Interviewer: What kind of surface does this 80-residue minibinder cover on its target, SH3 domain-binding glutamic acid-rich-like protein?

Designer: A loop of mostly small residues and the neighboring helices, which offer glutamines, several positive charges and a few nonpolar spots. Every structure and binding effect here is a computed estimate that experiments would have to confirm.

Interviewer: The target sequence is: MTVTLFYASVSGNQEVKKQQQRIMMVLDGCNIPYNLVDICQSNEDKELMRKLVGDSKALPPQICNGNDYCGDFKAFENAVEMETLKQFLKLQ

The starting binder is: MSFEERIKRAIEEYGENPDQYPYYIEDVQNMLKIRDKLRKKGMTDEEIRDYVKNNALDLVSESDIELFWFLVEEYIKENQ

Backbone model:
């Protein structure tokens, strides 16, 4: 079980930083274990994120489970609202 | 003028919202942690700035990139 949040510790963008914090707060609050991967520290991890998303211009935050792409912040928030978070994270 | 006031003035002069000061400072602090890690791996400061620009700031406007590096320099001066 390997939920991964790809994030940027240096984002240059307040909205991205808020989105990343929101995801972490929700996952922590639901006691869902996850890995944090900071793309600012590894070009390989940035390229991996973009490969998994299927978009060479993809921006963090992005959420995966292993090699399966779960979605971006908009999809995450929708899953929270619809109470389908575990299905979204591919944990069901 | 306090450090916080100087930073807020700079943010405003670049056309951004000075109320976002805490987020700007967090980015600067994280940058310096990354710099310290990469220095230990033998990278020069010039290589580190290029690395961060290309990996984190590649879709950020040139004006916001200039503000970011200005704030990094001001933070270093304040904390020397």
């Amino acid at each position: 079980m390997t939920v991964t949040l790809f994030y940027a510790s240096v984002s240059g963008n307040q909205e991205v930083k808020k989105q990343q914090q929101r995801i972490m707060m929700v996952l922590d609050g639901c006691n869902i274990p996850y890995n944090l991967v900071d793309i600012c520290q590894s070009n390989e991890d940035k390229e991996l994120m973009r490969k998994l998303v299927g978009d060479s211009k993809a921006l963090p935050p992005q959420i995966c489970n292993g090699n399966d792409y779960c979605g971006d912040f908009k999809a995450f928030e929708n899953a929270v609202e619809m109470e389908t978070l575990k299905q979204f994270l591919k944990l069901q | 003028m306090s450090f916080e006031e100087r930073i807020k003035r700079a943010i405003e002069e670049y056309g951004e919202n000075p109320d976002q000061y805490p987020y700007y400072i967090e980015d600067v602090q994280n940058m310096l942690k990354i710099r310290d890690k990469l220095r230990k791996k033998g990278m020069t400061d010039e290589e580190i700035r290029d690395y961060v620009k290309n990996n984190a700031l590649d879709l950020v406007s040139e004006s916001d990139i200039e503000l970011f590096w200005f704030l990094v320099e001001e933070y270093i001066k304040e904390n020397q």

Following tyrosine 23 to phenylalanine and asparagine 55 to histidine, how does the binder compare with the start?

Designer: It is predicted to bind comparably. Phe23 rests against target Gln14, Lys17 and Lys18 as tyrosine does, suggesting the ring is enough for that packing. Binder Asn55 hydrogen-bonds to target Lys46; His55 bonds to it through its own backbone, and also to target Asn43. The start remains the running best.

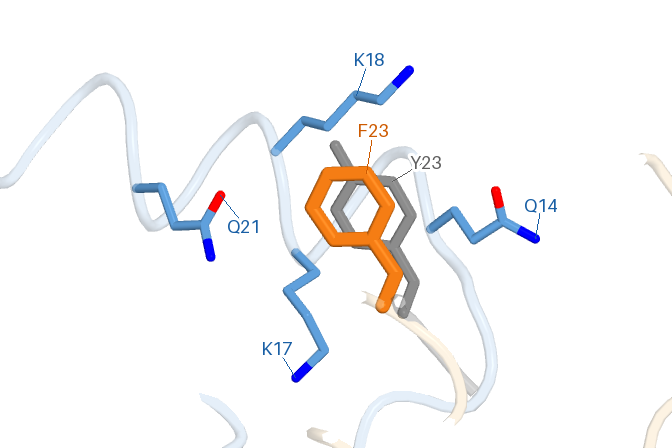
Tyrosine 23 to phenylalanine, with the old side chain gray, the new one orange, and target Gln14, Lys17, Lys18 and Gln21 blue. Here and below, any dashes link polar atoms that lie close in one sampled model; the text counts only contacts that most of the models share.

Interviewer: Does leucine 57 to phenylalanine with aspartate 58 to leucine weaken or strengthen the association?

Designer: Neither, in the prediction. Phe57 settles against target Val10, which leucine only grazes, while Leu58 exchanges salt bridges with target Lys46 and Arg50 for contact with target Leu59. Nonpolar gains may offset polar losses. Neither mutation is kept.

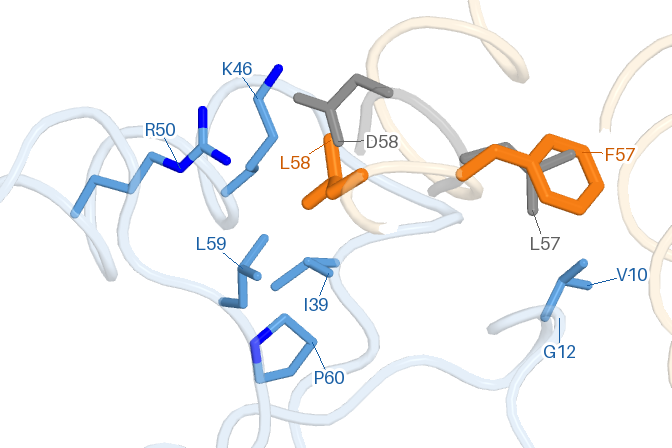
Leucine 57 to phenylalanine and aspartate 58 to leucine, with target Val10, Lys46, Arg50 and Leu59.

Interviewer: I only have budget for variants that improve binding. Does asparagine 30 to tyrosine qualify?

Designer: It doesn't; predicted binding goes down. Asn30, in the binder's second helix, hydrogen-bonds to the backbone of target Ser9. A large ring may not fit so close to that loop, though the variant has no reliable pose to inspect.

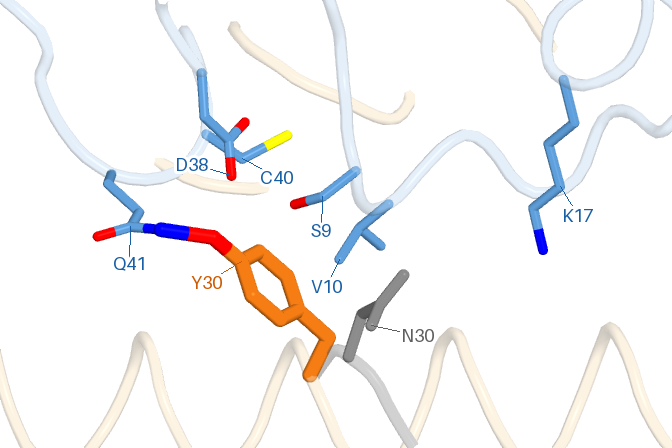
Asparagine 30 to tyrosine, with target Ser9, Val10 and Cys40.

Interviewer: Would you expect isoleucine 34 to leucine to loosen the binder's hold?

Designer: No, the modelled hold tightens greatly, and this becomes the running best. This second-helix position shifts its packing from target Gln41 to Cys40. Binder Tyr51 gains a hydrogen bond to the Cys40 backbone while losing those to target Ser42 and Asn43, and binder Asn55 gains one to Asn43. Moving the side chain's branch point outward may let this region seat better.

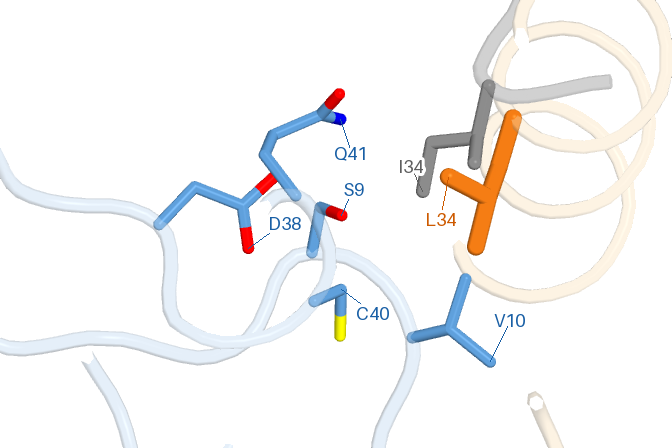
Isoleucine 34 to leucine, with target Val10, Cys40 and Gln41.

Interviewer: Is the binder worse than that running best after glutamate 26 to tyrosine and alanine 56 to leucine?

Designer: Yes, it is predicted to bind far worse. Position 26 gives up a hydrogen bond to target Gln21 and lies against Lys17 instead. Leu56, in the third helix, touches target Cys40 as well as Val10, but binder Tyr24 loses target Gln14. Added bulk may shift the binder, and either mutation could be responsible.

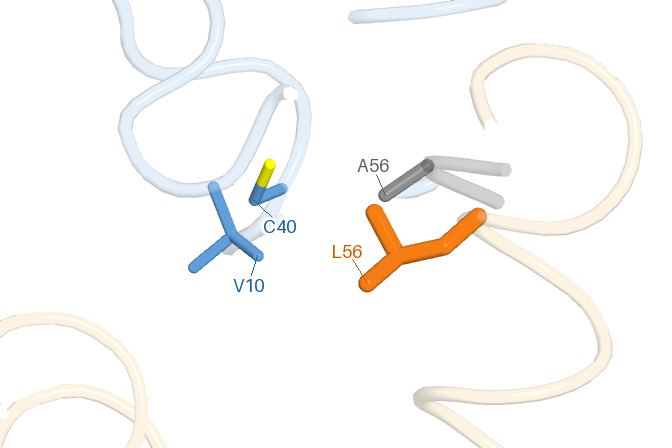
Alanine 56 to leucine, with target Val10 and Cys40.

Interviewer: Following glutamine 20 to aspartate and asparagine 55 to phenylalanine, how does binding compare?

Designer: It is computed to be worse. Asp20, in a binder loop, keeps contact with target Gln14 and adds a salt bridge to Lys18. Phe55 leans on target Cys40 and Lys46 but lacks Asn55's hydrogen bonds to the target's Ile39 backbone, Asn43 and Lys46. That loss plausibly outweighs the new charge pair.

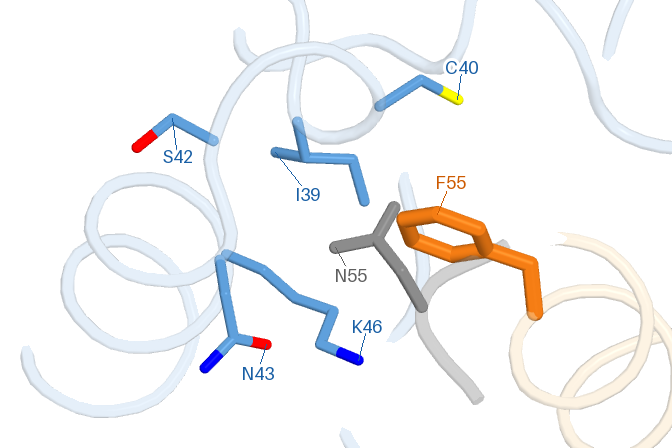
Asparagine 55 to phenylalanine, with target Ile39, Cys40, Asn43 and Lys46.

Interviewer: Does asparagine 30 to tyrosine with leucine 57 to tyrosine weaken or strengthen the association?

Designer: It weakens it sharply in the prediction. Binder Asn30's bond to target Ser9 is given up, and a ring replaces a leucine that just brushes target Ser11 and Gly12. With no dependable pose, the contacts cannot apportion the damage.

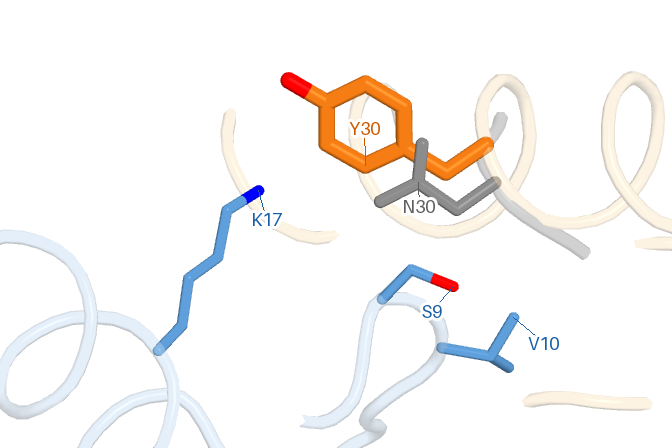
Asparagine 30 to tyrosine, with target Ser9, Val10 and Lys17.

Interviewer: Does asparagine 30 to alanine qualify for my budget?

Designer: It doesn't; computed binding falls. Ala30 still touches target Ser9, but its methyl group cannot hydrogen-bond to the backbone. Since smaller and larger replacements both fare worse, asparagine's amide probably matters as well as its size.

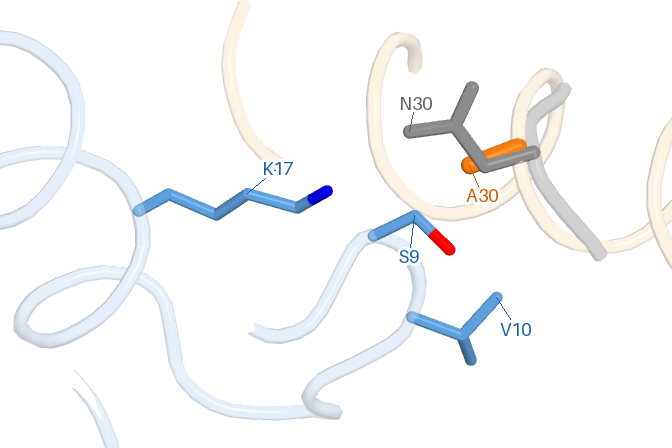
Asparagine 30 to alanine, with target Ser9, Val10 and Lys17.

Interviewer: Would you expect leucine 34 to tyrosine with asparagine 55 to tryptophan to loosen the hold?

Designer: Yes, the predicted hold loosens greatly. In the running best, Leu34 meets target Cys40 and Asn55 bonds to residues on either side of it. Two large aromatics may overcrowd that patch, but their placement is too uncertain to tell.

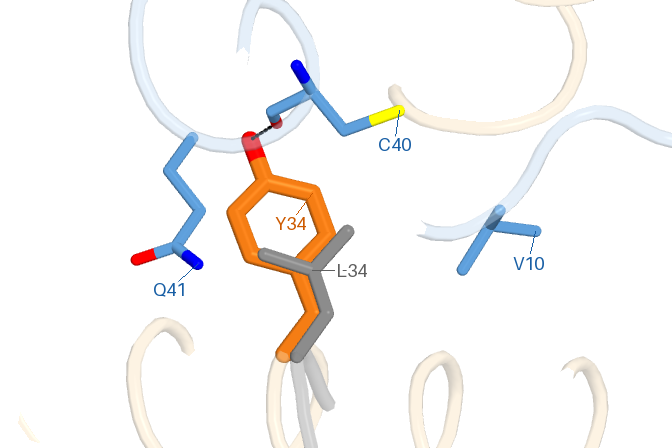
Leucine 34 to tyrosine, with target Val10, Cys40 and Gln41.

Interviewer: Is the binder worse after glutamine 20 to tyrosine and glutamate 26 to aspartate?

Designer: No, it is predicted to bind better, and both join Leu34 in the running best. Tyr20 stays against target Gln14 and adds a hydrogen bond to Glu15. The shorter Asp26 trades a hydrogen bond with target Gln21 for a salt bridge with Lys17. Either gain could explain the result, which comes despite Leu34 losing contact with target Cys40.

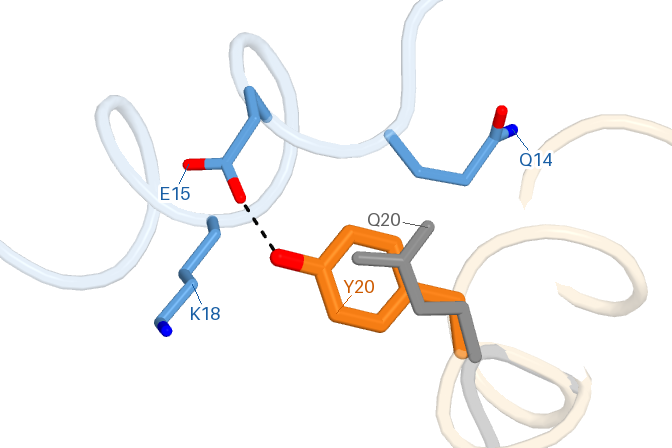
Glutamine 20 to tyrosine, with target Gln14, Glu15 and Lys18.

Interviewer: Following tyrosine 20 to lysine, how does the binder compare with that running best?

Designer: Modelled binding is far worse. Lys20 hardly reaches target Gln14, the bond to Glu15 disappears, and binder Ala56 comes off target Val10. A positive charge may be unwelcome beside the target helix carrying Lys17 and Lys18.

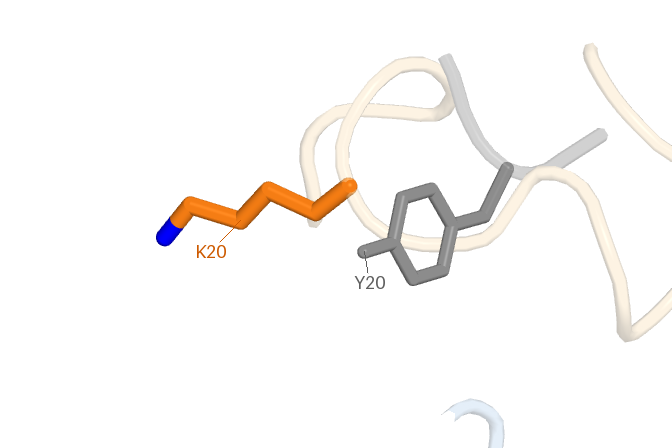
Tyrosine 20 to lysine, with the old binder laid onto the new pose and no target residue near enough to draw.

Interviewer: Does tyrosine 24 to asparagine with asparagine 30 to tyrosine weaken or strengthen the association?

Designer: It is predicted to weaken it severely. The variant removes both a ring that lies on target Gln14 and the amide that bonds to target Ser9. No trustworthy pose emerges, so the separate cost of losing Tyr24 is unknown.

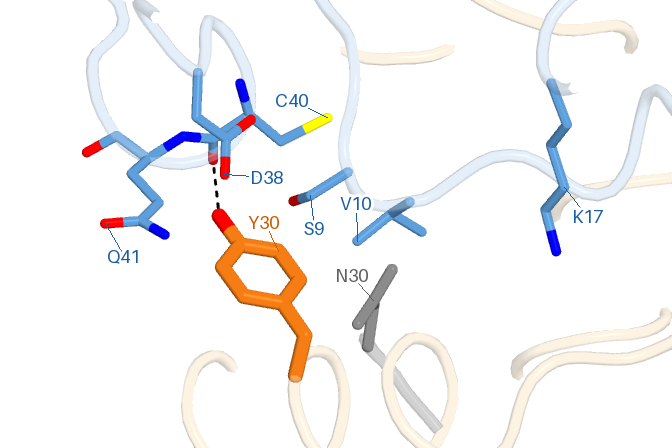
Asparagine 30 to tyrosine, with target Ser9, Val10 and Gln41.

Interviewer: Does methionine 31 to leucine earn a place in my budget?

Designer: It doesn't; expected binding goes down. Both side chains, in the binder's second helix, only skim target Val10, so the contacts don't explain the drop.

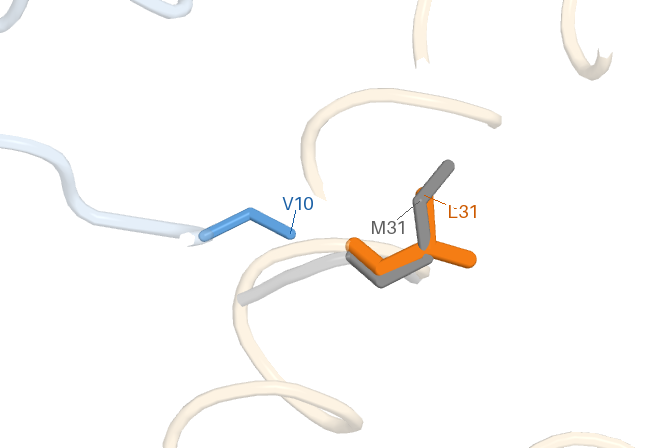
Methionine 31 to leucine, with target Val10.

Interviewer: Would tyrosine 20 to lysine with asparagine 54 to aspartate loosen the hold?

Designer: Yes, by a wide margin in the prediction. Neither new residue keeps a stable contact: position 20 loses target Gln14 and Glu15, and the backbone at 54 loses its hydrogen bond to target Lys46. Lys20 alone is already very costly, so Asp54's share is unclear.

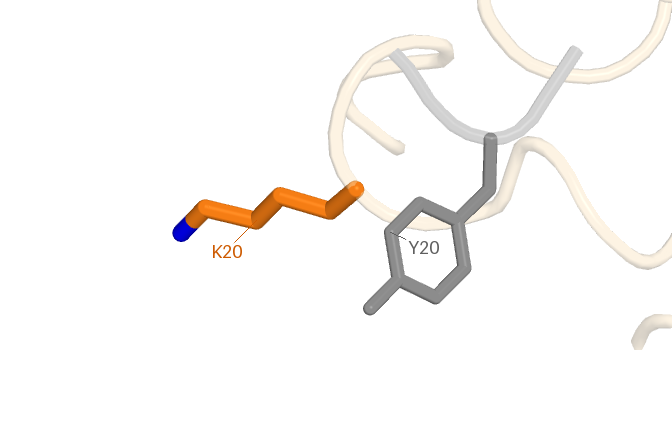
Tyrosine 20 to lysine, with the old binder overlaid on the new pose and no target residue within drawing range.

Interviewer: Is the binder worse after tyrosine 20 to aspartate and asparagine 30 to alanine?

Designer: No, predicted binding is about the same, and the running best stands. Asp20 swaps the hydrogen bond to target Glu15 for a salt bridge with Lys18, while Ala30 loses the bond to target Ser9. Since Ala30 alone hurts an earlier design, Asp20 may be compensating.

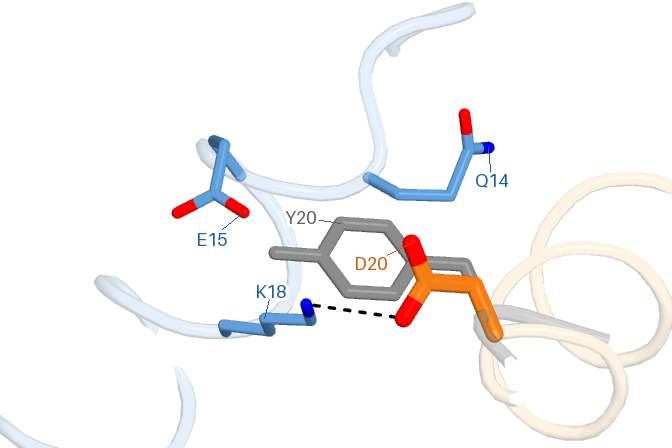
Tyrosine 20 to aspartate, with target Gln14, Glu15 and Lys18.

Interviewer: Following aspartate 26 to proline and alanine 56 to valine, how does binding compare?

Designer: It is computed to be far worse. Proline removes the charge that pairs with target Lys17 and may distort the second helix, while valine adds bulk where binder Ala56 meets target Val10. Both explanations are tentative, as the pose is unresolved.

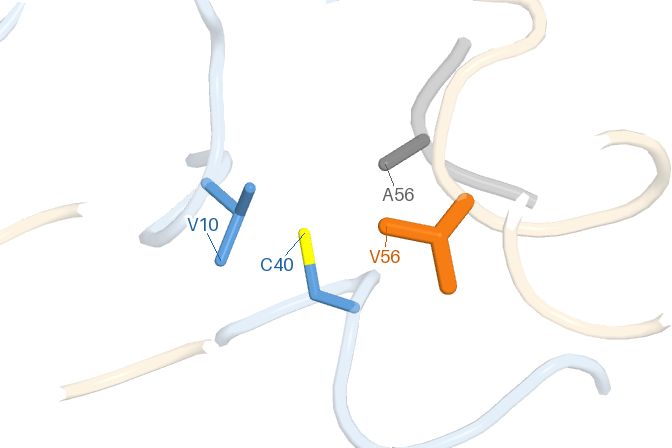
Alanine 56 to valine, with target Val10 and Cys40.

Interviewer: Does tyrosine 20 to aspartate with the binder's leucine 59 to glycine weaken or strengthen the association?

Designer: It strengthens the predicted association, and both mutations are kept. Asp20 again trades the bond to target Glu15 for a salt bridge with Lys18, despite lying near Glu15's like charge. Gly59, in a loop, gives up packing against target Lys57 and Leu59, while binder Met31 closes onto target Val10. The salt bridge or a more flexible loop could be helping; neither mutation is tested alone.

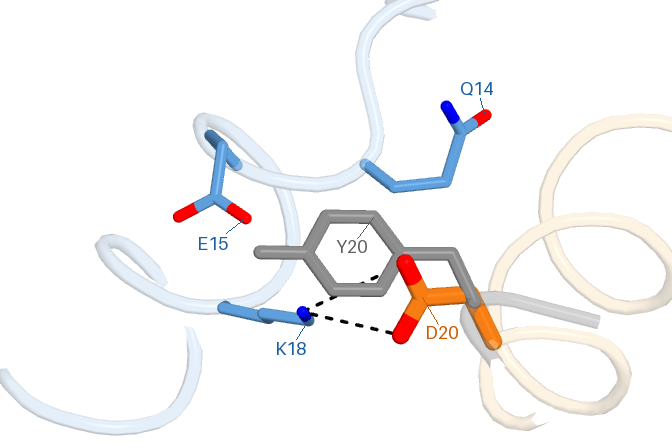
Tyrosine 20 to aspartate, with target Gln14, Glu15 and Lys18.

Interviewer: Which design is best overall?

Designer: That last variant, predicted to bind far better than the start. It carries glutamine 20 to aspartate, glutamate 26 to aspartate, isoleucine 34 to leucine and leucine 59 to glycine.

Its sequence is: MSFEERIKRAIEEYGENPDDYPYYIDDVQNMLKLRDKLRKKGMTDEEIRDYVKNNALDGVSESDIELFWFLVEEYIKENQ

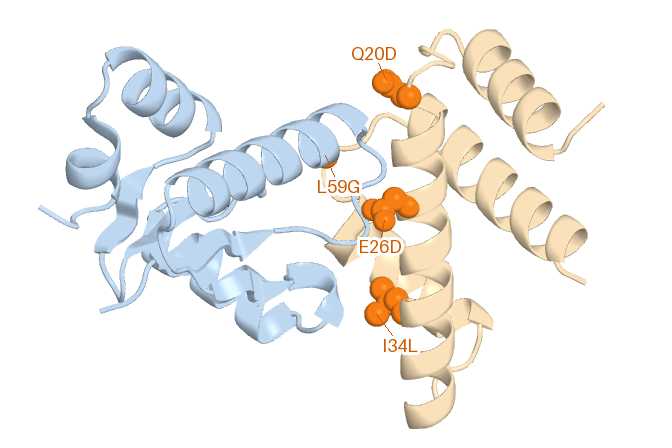
The final complex, with the target pale blue, the binder pale orange, and side chains that differ from the start as orange spheres.

Interviewer: So what does this target want from a binder?

Designer: Facing target Lys17 and Lys18, the predictions favor designs with aspartates at binder positions 20, 26 and 27, alongside rings at 23 and 24 that cover target Gln14. Along the target's Ser9 to Gly12 loop, they favor short polar side chains that bond to backbone: binder Asn30 and Asp27, though the case for Asp27 rests on contacts alone. Binder Met31, Ala56 and Phe68 give target Val10 nonpolar company.

Near target Cys40, the predictions strongly favor leucine over isoleucine at binder position 34, with hydrogen bonds supplied by binder Lys37, Tyr51, Asn54 and Asn55. Binder Asp58 pairs with target Lys46 and Arg50, although added packing may substitute for it.

They disfavor lysine at binder position 20, tyrosine or alanine at 30, and leucine at 31. On the evidence of paired mutations only, they also disfavor tyrosine or proline at 26, tyrosine at 34, phenylalanine or tryptophan at 55, and valine or leucine in place of the small Ala56.